# Side-chain replacements in a minibinder against a Bacillariophycidae globin

Target, a globin domain-containing protein from Bacillariophycidae: MVNEMNYATISHVMEDWESVKRTKDYEKVAGTKLFRRLFDKCPQAKLLFGFPIDIDVDSPELLQSKRFVAQAIYFWNMIDTSLNMLGPDIELLTEIMTELGAKHVVYGVKPDMFPIMGEALFWTLSEMLGDKFKDENEKAWKETYDALSADMIRAMVKK

Starting minibinder, 65 residues: RRRMSAREFRELGDAVARFLDEMWERAKEVERENGGPNPPARSFFQLLAIGVSIFLALARALARQ

The predicted pose of the binder on its target:
């Protein structure tokens, strides 16, 4: 699946990623948008940050929470850092991915959660990029995400 | 874009693991505080774990080109 992705599709994905970084404070803006979207899908996740389940995701109390904002920035920064690396030792990267993959099994991650995360990500990109995030851009992201997800799901269900 | 040392890259992996473990422990605390399992809170943590791993897989695919 991953070996079947074409270069043009990956180029679209990376161009969109670089475009998001032109937004002022993009880690905060993108990270909090992503987390808020995930709260809409999983309202009880608000409890992880000490919020009541019925808090409005657009409220100043949530958006100005230092703990919530810091965690959202931290998450976005981790994934951005992984994409900014040039020339990492593929063997070391594979070792880290194997260790994290084992945690997915222990954590009880299920295949139907992958599309849920994907939707939240694509929504975040669409909100950050506005009219620049066209149907062809979303299609390229979905193709890339689905190929990566399929490989991970196959590894998870093989025992 | 810049080249990361092997040490810096391992530190990133360790930071990812700590972030996930901390969120896992918080989800269990929420279950205890609310008198039982809280699947949506666990789902949020599971979704974050998926997100990190997808982007590491993307980074590896990019490195192979």
């Amino acid at each position: 699946m991953v070996n079947e992705m074409n270069y043009a599709t990956i180029s679209h994905v990376m161009e969109d990623w670089e475009s998001v970084k032109r937004t002022k404070d993009y880690e905060k803006v993108a990270g909090t948008k992503l987390f808020r979207r995930l709260f809409d899908k999983c309202p009880q996740a608000k409890l992880l940050f000490g919020f009541p389940i019925d808090i409005d995701v657009d409220s100043p109390e949530l958006l100005q929470s230092k703990r919530f904002v810091a965690q959202a920035i931290y998450f976005w920064n981790m994934i951005d850092t992984s994409l900014n690396m040039l020339g990492p030792d593929i063997e070391l990267l594979t070792e880290i991915m194997t260790e994290l993959g084992a945690k997915h099994v222990v954590y009880g991650v299920k295949p139907d959660m992958f599309p849920i995360m994907g939707e939240a990500l694509f929504w975040t990109l669409s909100e950050m990029l506005g009219d620049k995030f066209k149907d062809e851009n979303e299609k390229a992201w979905k193709e890339t995400y689905d190929a990566l997800s399929a490989d991970m799901i196959r590894a998870m269900v093989k025992k | 874009r810049r080249r990361m040392s092997a040490r810096e890259f391992r530190e990133l992996g360790d930071a990812v693991a700590r972030f996930l473990d901390e969120m896992w422990e918080r989800a269990k605390e929420v279950e205890r505080e609310n008198g039982g399992p809280n699947p949506p809170a666990r789902s949020f943590f599971q979704l974050l774990a998926i997100g990190v791993s997808i982007f590491l897989a993307l980074a590896r695919a990019l490195a192979r080109q």

The site is a largely hydrophobic surface formed by several target helices and adjoining loops. The binder's first helix runs past target Leu92, Met78, Tyr107 and Leu48. Its second extends from target Gln44 and Phe39, past Met113 and Met117, to Trp17 and Ile10.

All structures and binding outcomes described here come from computational prediction, not measurement. Each mutant is built on and compared with the parent sequence, the best design up to that point.

## Asn38Val

Asn38Val, in the loop between the binder's helices, scores far below the parent sequence. The asparagine rests against target Gln44. A branched, nonpolar valine may suit this turn poorly, but the mutant cannot be placed reliably on the target, so the cause is uncertain. Asn38 stays.

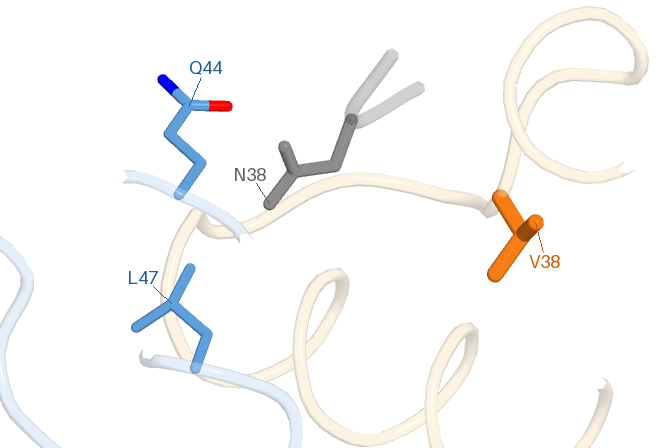
Asn38Val overlaid on the parent's pose near target Gln44 and Leu47, with the old side chain gray, the new one orange and target residues blue. Throughout, dashed lines are the polar contacts of just the one model drawn; only those that persist from model to model count as bonds in the text.

## Arg26Gln

Arg26Gln, in the first helix, is computed to be unfavorable and is dropped. Arginine hydrogen-bonds to the backbone of target Leu47 and Leu48 and lies against Leu48, which glutamine only grazes. The shorter side chain probably cannot reach those backbone groups.

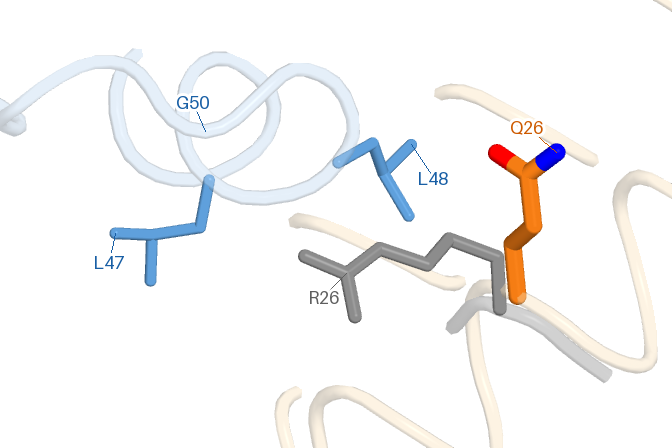
Arg26Gln beside target Leu47, Leu48 and Gly50.

## Phe55Val

With Phe55Val in the second helix, the mutant scores below the parent sequence. The ring sits among target Trp17, Ile79, Leu83 and Leu121, whereas valine reaches only Ile79 and Leu83. This hydrophobic pocket appears to need the larger side chain, and Phe55 is retained.

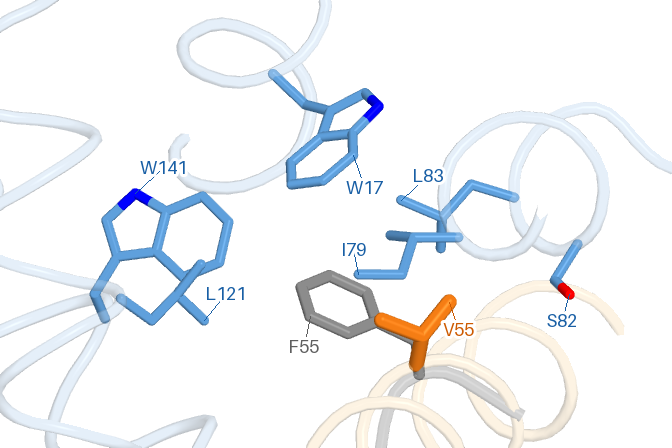
Phe55Val among target Trp17, Ile79, Leu83 and Leu121.

## Ala6Gly and Ile50Thr

Together, Ala6Gly and Ile50Thr are computed to be unfavorable, and neither is kept. Binder position 6 only skims the target in either form. In the second helix, Ile50 meets target Val109, Met113, Phe114 and Met117, while threonine holds only Phe114. A small polar residue plausibly fits this nonpolar cluster poorly, although glycine could also destabilize the first helix.

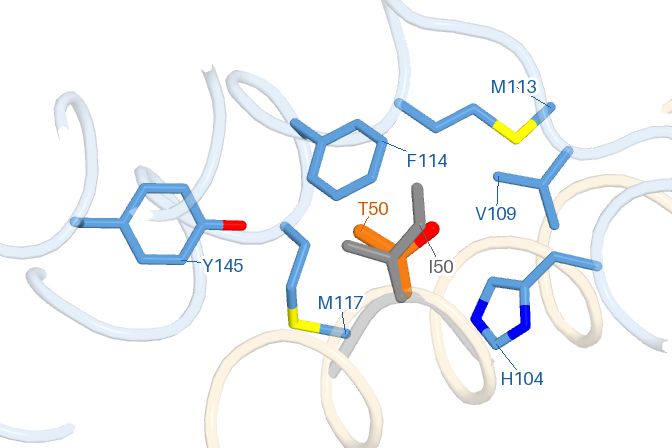
Ile50Thr with target Val109, Met113, Phe114 and Met117.

## Phe9Gln and Leu47Tyr

The mutant carrying Phe9Gln and Leu47Tyr scores below the parent sequence and adopts a different pose. Glutamine loses the ring's contacts with target Met85, Leu92, Leu93 and Ile96. Binder position 47 leaves target Met113, Ile116 and Met117 for a patch including His104, Tyr107 and Met152, and hydrogen-bonds to the target Leu100 backbone. Either lost hydrophobic packing or added bulk could drive the shift, and both replacements are discarded.

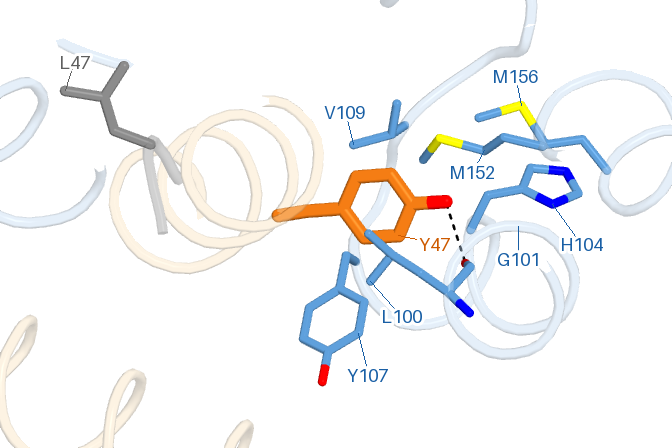
Leu47Tyr near target Leu100, His104, Tyr107 and Met152, with the parent overlaid on the new pose.

## Phe9Leu

Phe9Leu, early in the first helix, scores above the parent sequence and is carried forward. Leucine keeps the contacts with target Met85, Leu92, Leu93 and Ile96, and binder Arg2 gains a backbone hydrogen bond to target Leu86. A smaller hydrophobic residue may let the binder's N-terminal end settle more comfortably.

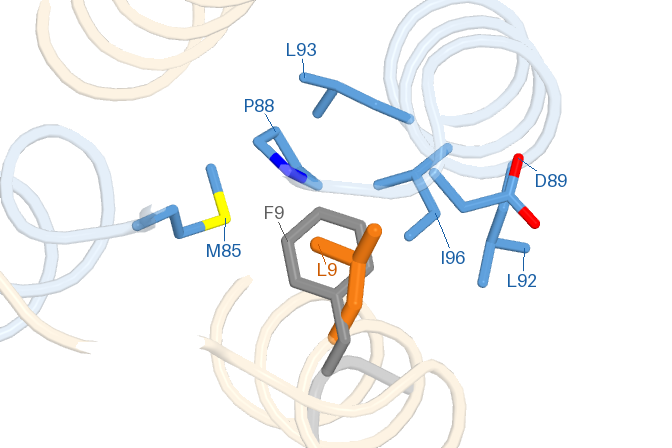
Phe9Leu among target Met85, Leu92, Leu93 and Ile96.

## Phe19Pro

Phe19Pro, midway along the first helix, is computed to be strongly unfavorable. Phenylalanine lies against target Tyr74, Phe75 and Met78, but proline touches only Tyr74. Proline also lacks the backbone NH used in helical hydrogen bonding, so distortion probably compounds the lost packing. Phe19 stays.

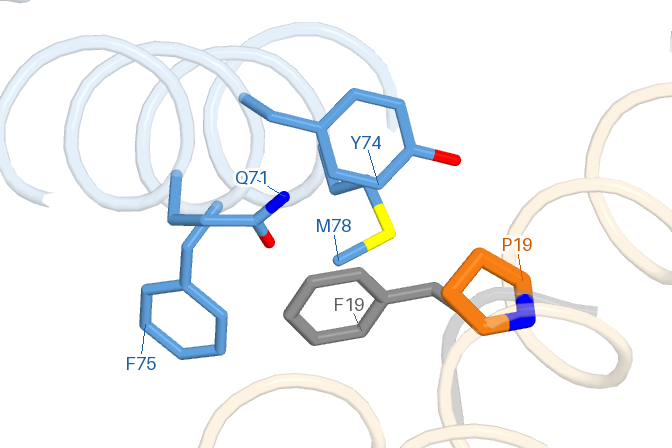
Phe19Pro facing target Tyr74, Phe75 and Met78.

## Ala57Arg

In the second helix, Ala57Arg scores level with the parent sequence and is not adopted. Alanine makes only glancing contact, whereas arginine lies along target Met97 and Met152 and forms a salt bridge with Asp151. Losses nearby may offset this, since binder Ile54 and Leu56 part from target Met152 and Leu93, respectively.

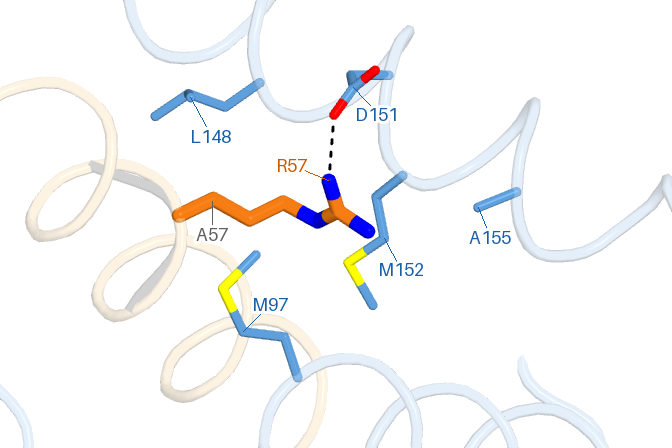
Ala57Arg beside target Met97, Asp151 and Met152.

## Phe44Glu and Leu62Met

Combining Phe44Glu with Leu62Met, both in the second helix, gives a mutant that scores far below the parent sequence. Phe44 fills a pocket of target Phe35, Leu38, Phe39, Ala45, Leu48 and Phe49, while glutamate touches only Cys42, Gln44 and Ala45. Methionine preserves leucine's contacts with target Ile10 and Met14. A charge at the nonpolar pocket is the likelier cause, though it is not tested alone. Neither replacement is kept.

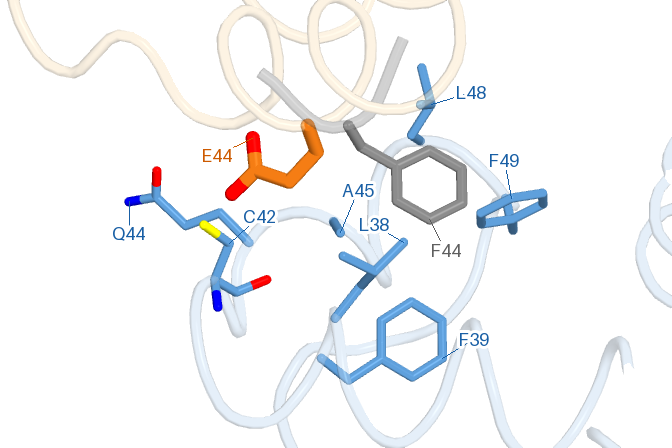
Phe44Glu with target Phe39, Cys42, Gln44, Ala45 and Phe49.

## Phe44Leu

Phe44Leu is computed to be unfavorable. Leucine still meets target Leu38, Phe39, Ala45 and Leu48 but loses Phe35 and Phe49. Hydrophobic character alone seems insufficient without the reach of the aromatic ring, so Phe44 remains.

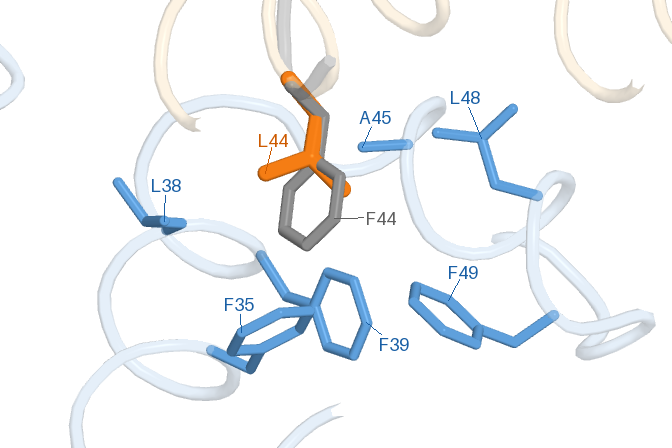
Phe44Leu among target Phe35, Leu38, Phe39 and Phe49.

## Arg1Leu and Phe45His

Arg1Leu with Phe45His is computed to be roughly neutral, leaving the parent sequence unchanged. At the binder's N-terminus, leucine gives up arginine's contacts with target Asn84 and Leu86. In the second helix, histidine rests on target Tyr107 as phenylalanine does. Both positions may be tolerant, or their effects may cancel.

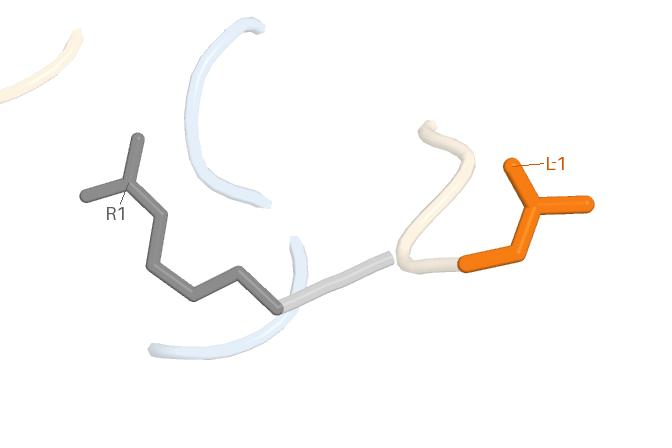
Arg1Leu, with the parent overlaid on the new pose and no target residue near enough to draw.

## Phe19Trp

Phe19Trp scores about the same as the parent sequence and is not taken up. Tryptophan keeps the contacts with target Tyr74, Phe75 and Met78 and adds a hydrogen bond to Gln71. Either aromatic ring appears to cover this patch adequately, with no evident benefit from the extra bond.

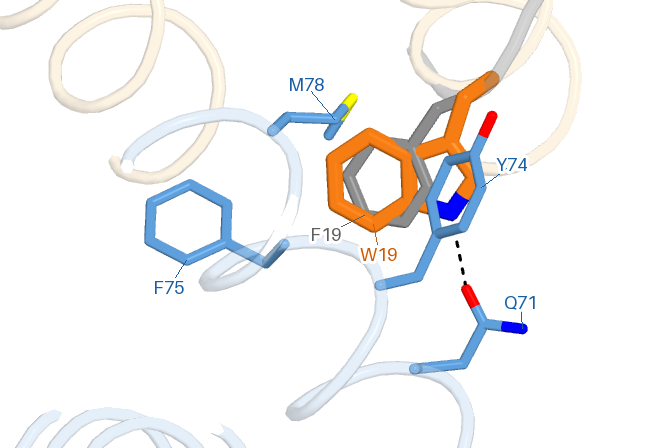
Phe19Trp facing target Gln71, Tyr74, Phe75 and Met78.

## Arg3Phe

Arg3Phe, in the N-terminal tail, makes no clear computed difference. Phenylalanine lies against target Leu86 and Gly87, which arginine merely brushes. Packing between a probably mobile tail and a target loop may be worth little, and Arg3 stays.

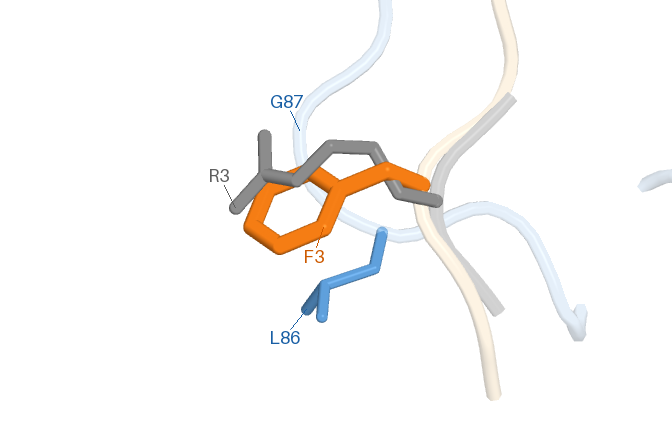
Arg3Phe beside target Leu86 and Gly87.

## Gln65Met

At the C-terminus, Gln65Met scores on a par with the parent sequence and is set aside. Methionine keeps glutamine's contact with target Tyr7 and also reaches Ile10. Fraying at the chain end could limit the value of this added nonpolar contact.

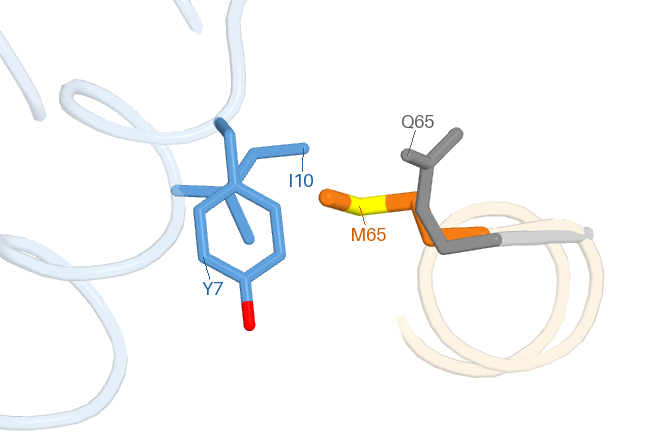
Gln65Met near target Tyr7 and Ile10.

## Phe45Tyr and Ala59Ile

The second-helix pair Phe45Tyr and Ala59Ile is computed to be unfavorable and is dropped. Tyrosine preserves the contact with target Tyr107. Isoleucine presses against target Ser82, Leu83 and Met85, which alanine only skims, while binder Leu58 loses target Leu83. Crowding at position 59 is plausible, but the tyrosine hydroxyl may also contribute.

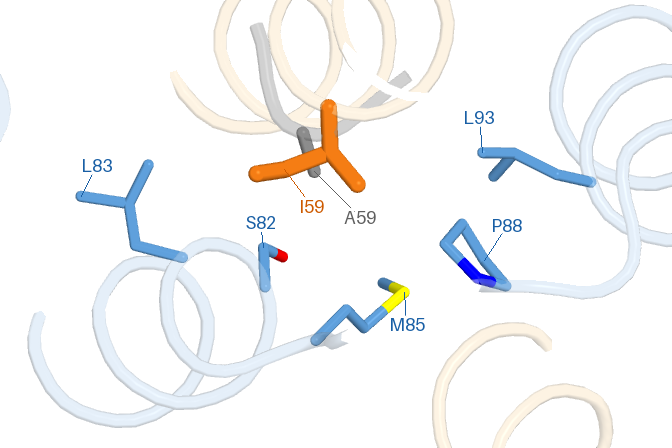
Ala59Ile with target Ser82, Leu83 and Met85.

## Pro40Glu

Pro40Glu, at the start of the second helix, is computed to be favorable and enters the parent sequence. Proline simply touches target Gln44, whereas glutamate also meets Cys42 and hydrogen-bonds to the Gln44 backbone. Binder Asn38 gains a hydrogen bond to that backbone too, and binder Arg10 forms a salt bridge with target Glu99. The local bonds may anchor the helix's N-terminal end, where a negative charge is generally stabilizing.

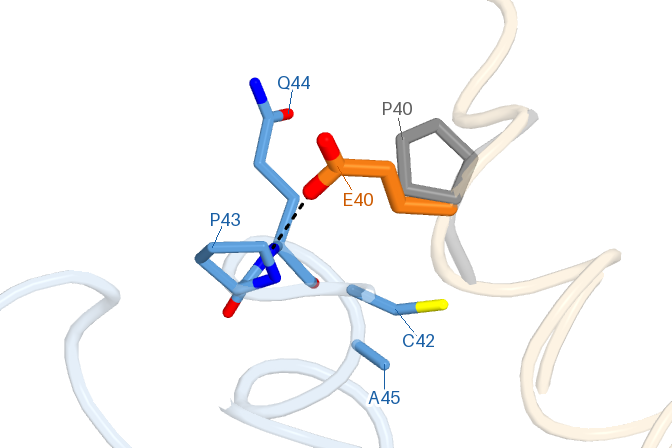
Pro40Glu beside target Cys42, Pro43, Gln44 and Ala45.

## Glu40Lys and Ala63Gln

Glu40Lys with Ala63Gln scores far below the parent sequence, and neither is kept. Lysine still touches target Gln44 but loses Cys42, and binder positions 38 and 40 no longer bond to the Gln44 backbone. At the helix's other end, glutamine keeps alanine's contacts with target Pro88 and Ile90 and adds hydrogen bonds to the Met85 and Gly87 backbone. Charge reversal may undo the anchoring at position 40, but the two effects cannot be separated.

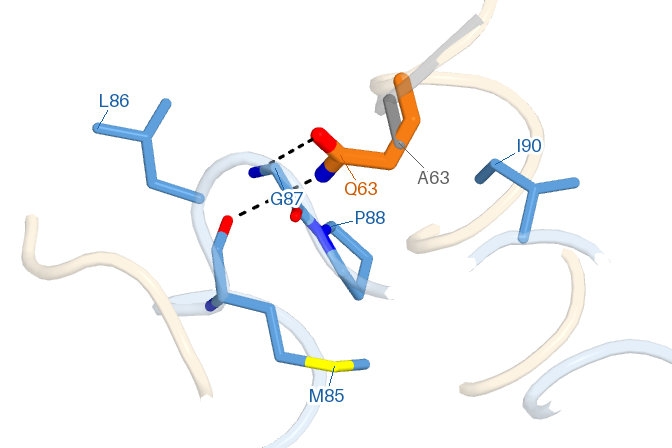
Ala63Gln near target Met85, Gly87, Pro88 and Ile90.

## Ser43Met and Phe45Val

Ser43Met and Phe45Val, early in the second helix, together score above the parent sequence and are both kept. Methionine settles against target Cys42 and Met113, which serine hardly reaches. Valine gives up the ring's contact with target Tyr107 and only brushes Leu48, while the backbones of binder Leu20 and Asp21 gain hydrogen bonds to that tyrosine. The benefit could come from methionine packing, from more room around target Tyr107, or from both.

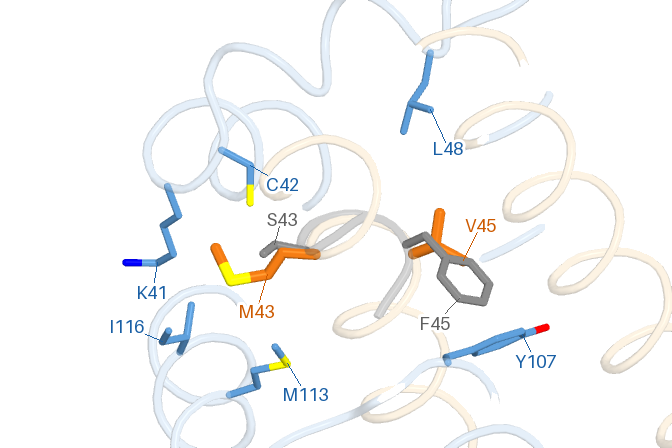
Ser43Met and Phe45Val with target Cys42, Leu48, Tyr107 and Met113.

## The resulting design and what the site favors

The best design carries Phe9Leu, Pro40Glu, Ser43Met and Phe45Val. It scores far above the starting minibinder, and its interface is predicted with confidence.

Final sequence: RRRMSARELRELGDAVARFLDEMWERAKEVERENGGPNPEARMFVQLLAIGVSIFLALARALARQ

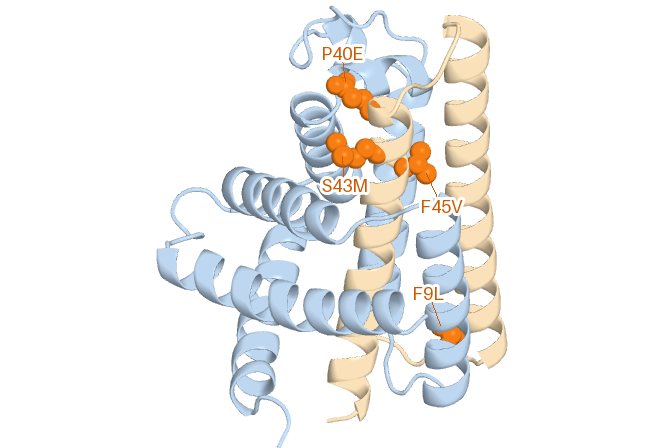
The final complex, with the target pale blue, the binder pale orange and the side chains from Phe9Leu, Pro40Glu, Ser43Met and Phe45Val as orange spheres.

The predictions favor a hydrophobic interface with side chains sized to each pocket. Binder positions 44 and 55 do better with phenylalanine than with the smaller aliphatic residues tried, position 19 accepts phenylalanine or tryptophan, and position 9 prefers leucine to phenylalanine. Evidence from paired replacements, which is less direct, supports Leu47 and Ile50 against target Met113 and Met117, Met43 together with Val45, and a small residue at position 59.

Around this core, the predictions favor polar residues that engage the target between Cys42 and Leu48: a long hydrogen-bond donor in binder Arg26, Asn38 in the connecting loop and an acidic Glu40. They weigh against proline within the first helix and valine at position 38, and probably against a charge at position 44, polar residues at positions 9 and 50, and lysine at position 40. Extra packing at the binder's termini brings no clear predicted gain.